# Designing a minibinder for a peptidyl-prolyl isomerase

The target is a peptidyl-prolyl cis-trans isomerase from Undibacterium.

Target sequence: MRSRLLAALLSLLAISALPVQAQTSASTEASSIINNGLQKLDVKTGSGKELQSGNIAIVHYTGWIYDSFAPRERGTQFDSSVGRGVFSFPVGAGKVIKGWDQGVVGMKVGGKRTLIVPSEMAYGARGAGAMIPPHSTLIFDIELLDVR

Starting binder: DEEVEELIEKAFSIHLSNFAKEYRNNKSAFREYRRDFQEYMERLIENGDGDDPSFPGSSGDNSPEAKKKRRKFYKKLKKRKEKLFELFEKLIQ

Predicted structure:
């Protein structure tokens, strides 16, 4: 118990001096689009239909709490469609977090995009369920399977 | 449920780490964050973790017995994290 508390306090003190936004300025400038802190990283460009606001997107996704100290910045996984079936949503309709409604536009079918979503475009000060505390930055891997 | 509790504890640990990067040297932002966290924990204790599924991944055992067990865990977690916030505030003084 004592060592767990010290480890938590030491990890707070050992947090890097760079904020999340500053850490992306050099490494993602060529491959990402930053909009209100939303980062979009195309891992694979699709060749099919382009997704627009108003379309229905059909995707697979996995979501993690963003963690700059974790492998590939993916901390605790809080959700995934993999193994449960595809997820569909109307783009731009406010049926998903704002970072998704804005962040998936322009993907093409067959494409894969990573979204780093600031809390203001996710669940904000409220949080969501047991896995997403207040003020959580989230990271998602999204594969666009179809556009309708 | 031990596996779920470990995941929740890890998520909260990552969250505190991210907080320190964002609110380092800003006591008023730290206090606002602490209040928001307390309100969040009170909602989890009162309502459970299935109240607001914006994504389809919110699953788990929703029996009254499982909800009661989770509520006890959330109360302990809230108390433990409040102690960490008290210590953190002293360290940034």

All structures and binding outcomes here are computed predictions, not measurements.

## Design 1

Is the L7K/I8V binder predicted to bind less or more avidly than the starting sequence?

Result: More avidly. The starting binder has no reliable placement, whereas helix 1 now rests K7 against target M131 and V8 against target A130. Lysine's long carbon stem suits such packing, though the substitutions' separate effects are unknown. This becomes the parent sequence.

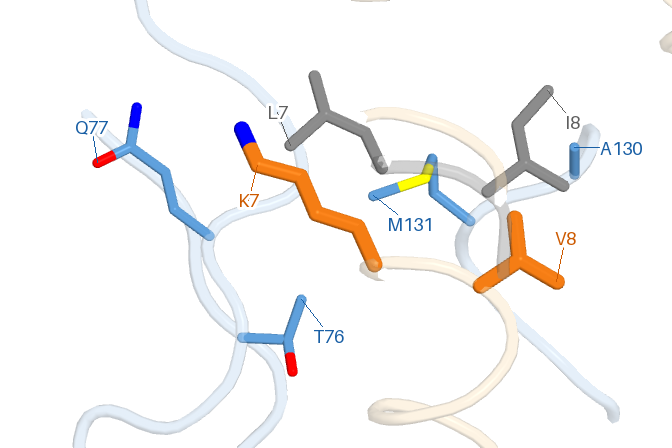
L7K and I8V near target T76, Q77, A130 and M131, with old side chains gray, new ones orange and target residues blue. Only one of the repeated predictions is pictured each time, with dashes for its possible hydrogen bonds; the text follows the consensus of the predictions, so the two can differ.

## Design 2

Could K21L with S54Q weaken the interaction?

Result: Unlikely; predicted binding stays similar. In helix 1, L21 grazes target S68, while loop residue Q54 leans on target Y123. Neither position had a stable contact before, yet the additions bring no clear benefit. The parent sequence stays.

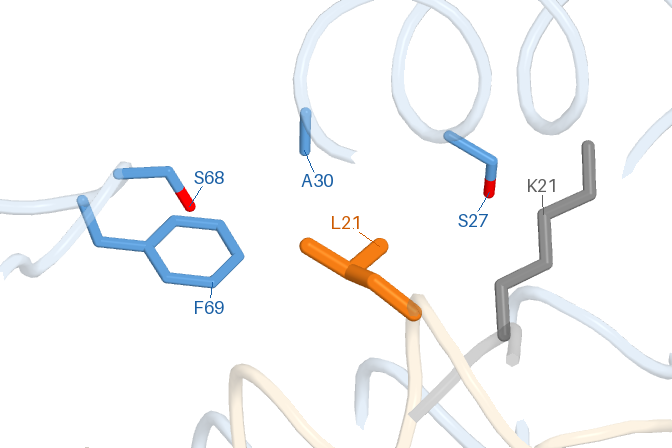
K21L near target S68 and F69, with the old binder overlaid on the new pose.

## Design 3

Is F19K with S58E bad news for binding?

Result: No, it is predicted to be very good news. Neither original residue held a steady contact. K19, in helix 1, now lies against target H135 and hydrogen-bonds to its backbone, which phenylalanine's side chain cannot do. Loop residue E58 only brushes target R84.

The binder also shifts: K7 bonds to the backbone of target Q77, H15 bonds to target S136, F12 replaces V8 against target A130, and I14 leaves target D67 and G75. The new hydrogen bonds may explain the gain, but neither substitution can be credited alone. Both are carried forward.

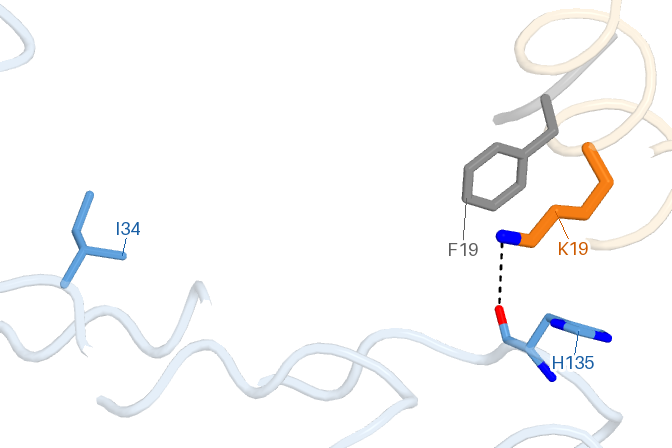
F19K beside target I34 and H135.

## Design 4

Does A11L bind less or more avidly than the parent sequence?

Result: More avidly, the prediction says. This helix 1 alanine reached only target T76, while leucine also meets I65 and M131, probably filling a hydrophobic space. Binder F37 additionally settles against target P134. A11L joins the parent sequence.

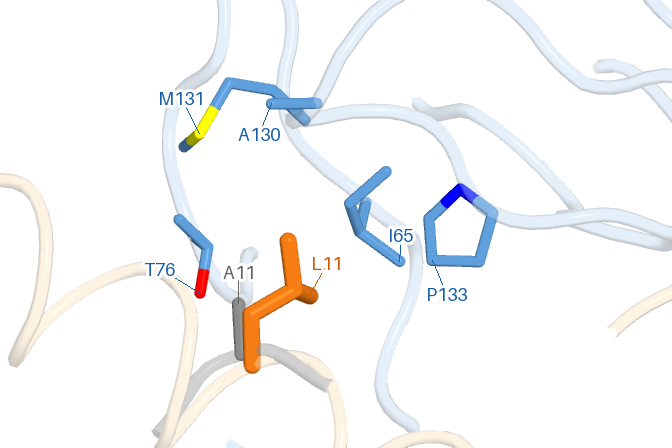
A11L among target I65, T76, A130, M131 and P133.

## Design 5

Could F12Q with E86D weaken the interaction?

Result: Yes, predicted binding is far weaker, with no dependable pose. F12, in helix 1, rested on target P133, while E86, in helix 3, had no lasting contact. Losing the aromatic ring is the likelier cause, though this pair cannot establish that. Both are discarded.

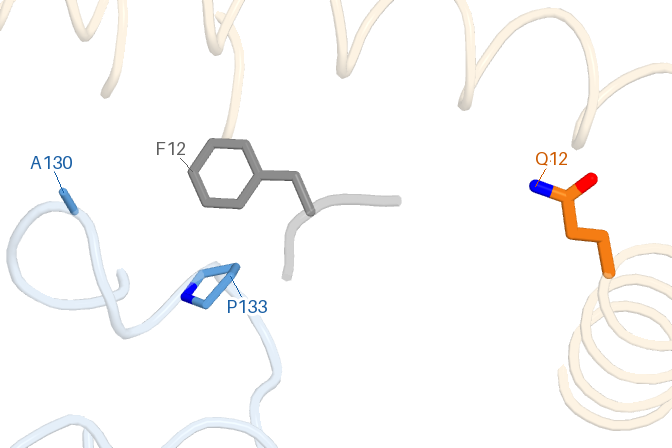
F12Q near target A130 and P133, overlaid on the earlier pose.

## Design 6

Is D36R with D52S bad news for binding?

Result: Yes, very bad news in the prediction. D36, in helix 2, lay against target P134 and H135 and hydrogen-bonded to H135. The longer, positive arginine merely skims them and A125. Loop position 52 loses its faint touch on target A128, and binder H15 trades its bond to target S136 for one to the P134 backbone. Disruption around H135 plausibly explains the drop. Neither substitution is kept.

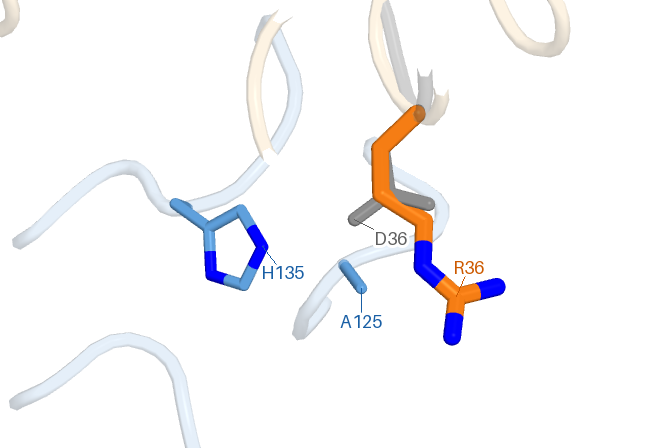
D36R near target A125 and H135, with the old binder overlaid on the new pose.

## Design 7

Does H15N/D36N bind less or more avidly than the parent sequence?

Result: Far less avidly, by prediction, with no reliable placement. H15 had packed against target P133 and bonded to S136, while D36 bonded to target H135. Asparagine can hydrogen-bond but lacks histidine's ring and aspartate's charge, and either loss could matter. The parent sequence stays.

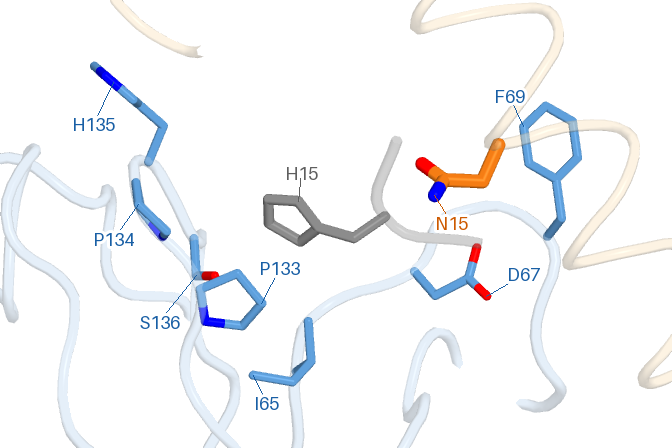
H15N near target F69, P133 and S136, overlaid on the earlier pose.

## Design 8

Could F12Q alone weaken the interaction?

Result: Yes, it is expected to weaken it greatly. The pose again becomes uncertain, so this substitution suffices to reproduce the loss in design 5. Polar glutamine apparently cannot replace a flat aromatic face against the ring of target P133. F12 is retained.

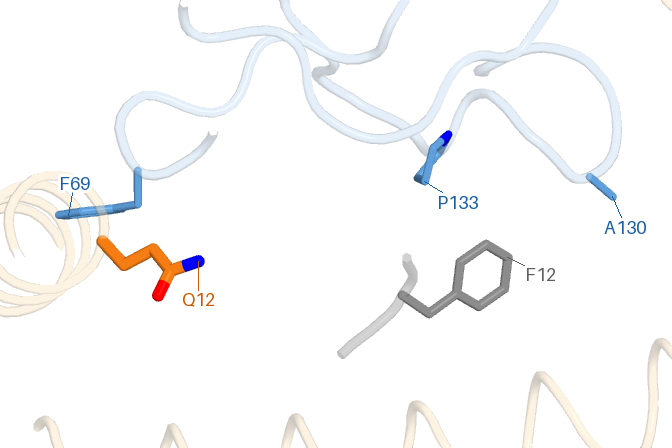
F12Q near target F69, A130 and P133, overlaid on the earlier pose.

## Design 9

Is P53E with S54P bad news for binding?

Result: No, the prediction is neither good nor bad. Loop position 53 remains without steady contact. S54 had grazed target Y123, whereas P54 packs against Y123 and I132 and makes a backbone hydrogen bond to Y123. These extra contacts yield no clear gain, and neither substitution is adopted.

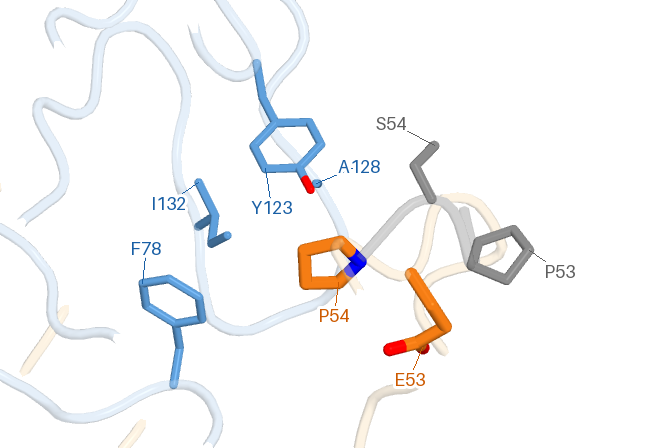
P53E and S54P near target Y123, A128 and I132, with the old binder overlaid on the new pose.

## Design 10

Does D36P/F37V bind less or more avidly than the parent sequence?

Result: Far less avidly, according to the prediction, and without a trustworthy pose. D36 had engaged target P134 and H135, and F37 covered target P133 and P134. Proline removes a hydrogen-bonding side chain and may distort helix 2, while valine offers less surface than phenylalanine. Either could be responsible, and both are dropped.

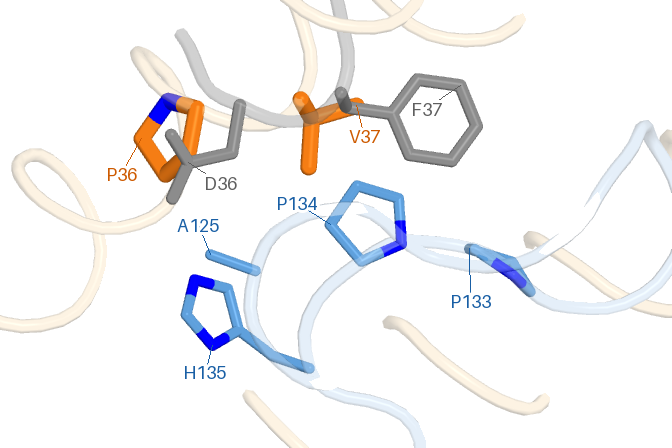
D36P and F37V beside target P133, P134 and H135.

## Design 11

Could P53E alone weaken the interaction?

Result: Unlikely; modelled binding stays similar. Neither proline nor glutamate holds the target steadily here, which probably explains the tolerance. New contacts elsewhere, with target L5, L9 and I15, bring no evident advantage. The parent sequence stays.

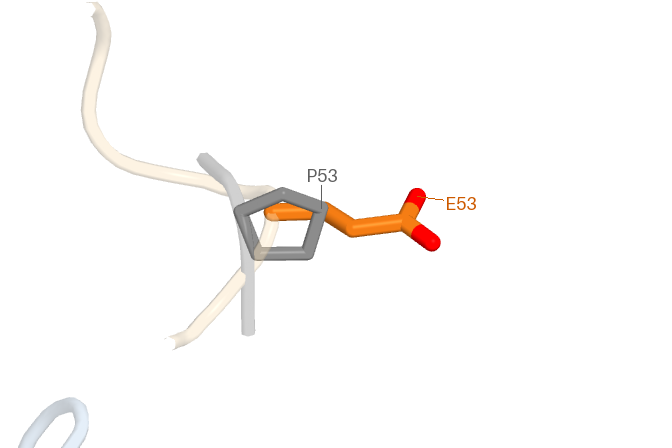
P53E, with the old binder overlaid on the new pose and no target residue close enough to draw.

## Design 12

Is V4F bad news for binding?

Result: No, it is predicted to be neutral. Near the start of helix 1, phenylalanine reaches target A130, where valine made no stable contact. Touching one small side chain may add too little to matter. V4 remains.

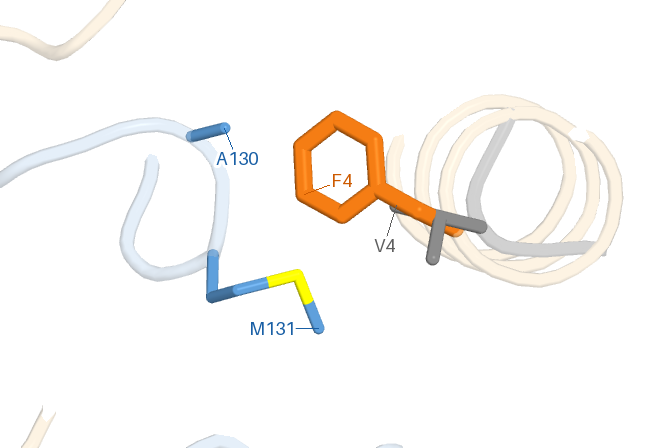
V4F beside target A130 and M131.

## Design 13

Does P56A bind less or more avidly than the parent sequence?

Result: About equally avidly, in the prediction. This loop proline packed against target F87 and made a backbone hydrogen bond to Y61. Alanine only brushes those residues and R84. Neighboring binder residues may compensate: P53 meets target A128 and I132, and F55 gains a backbone bond to target D79 while leaving F78. The substitution is not kept.

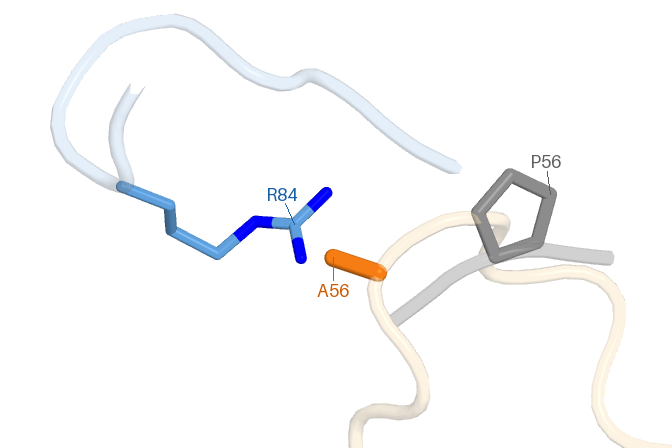
P56A near target R84, with the old binder overlaid on the new pose.

## Design 14

Could R43Y weaken the interaction?

Result: Yes, it is predicted to weaken it. R43, in helix 2, lay along target R126 and hydrogen-bonded to its backbone. Tyrosine keeps no steady contact, and binder D36 loses its packing on target P134. Arginine's reach and hydrogen bond seem to outweigh the repulsion between two positive charges, so R43 stays.

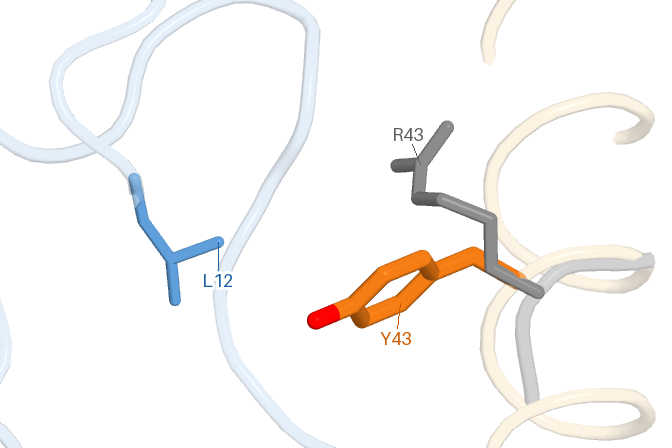
R43Y near target L12, with the old binder overlaid on the new pose.

## Design 15

Is S54P with R71K bad news for binding?

Result: No, predicted binding hardly changes. P54 again sits more fully against target Y123 than serine did, and position 71, in helix 3, has no stable contact either way. Binder D51 gains a salt bridge to target R126 and G57 a backbone bond to target D79, while F55 leaves target F78. The rearrangement seems to balance out, and the parent sequence stays.

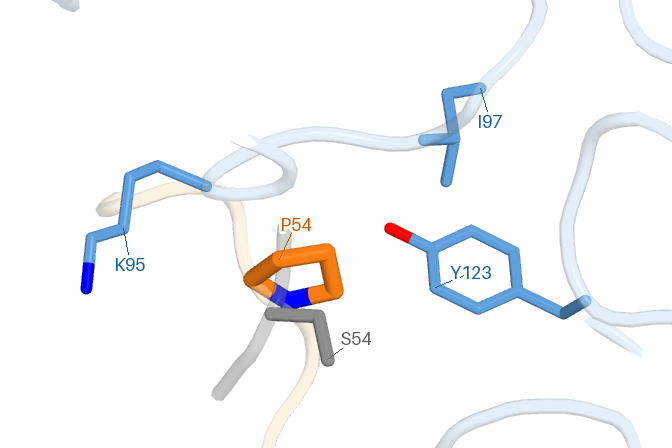
S54P near target K95, I97 and Y123, with the old binder overlaid on the new pose.

## What this target wants from a binder

The best binder is design 4, carrying L7K, I8V, A11L, F19K and S58E. It has a confidently modelled interface and is predicted to bind far better than the starting sequence.

Final binder: DEEVEEKVEKLFSIHLSNKAKEYRNNKSAFREYRRDFQEYMERLIENGDGDDPSFPGESGDNSPEAKKKRRKFYKKLKKRKEKLFELFEKLIQ

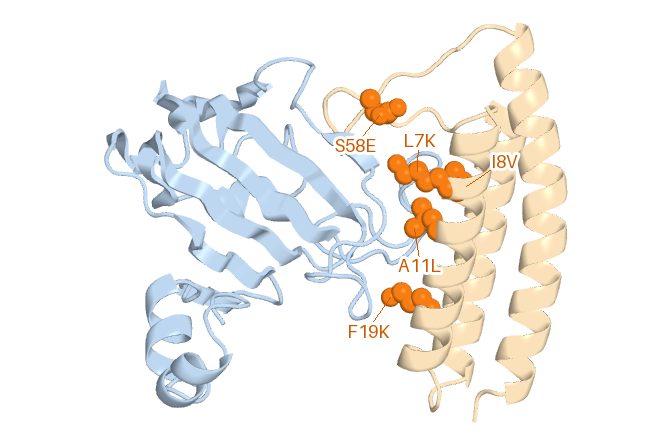
The final complex, with the target pale blue, the binder pale orange and substituted side chains as orange spheres.

The predictions favor a binder that grips the target loop from R126 to S136. Single substitutions support a larger hydrophobic residue at binder position 11 against target I65, T76 and M131, an aromatic ring at 12 against P133, and arginine at 43 for the R126 backbone.

Paired substitutions suggest keeping hydrogen-bonding K7, H15, K19 and D36 for target Q77, S136 and H135, and aromatic F37 for the two prolines. Binder Y40 also covers that target loop, while F55 nestles among target Y61, F78, W100, Y123 and F140, although neither was varied.

The predictions argue against glutamine at 12, tyrosine at 43 and, less certainly, disturbing 15, 36 or 37. Extra contacts at 4, 21 or 54 offer no clear predicted gain.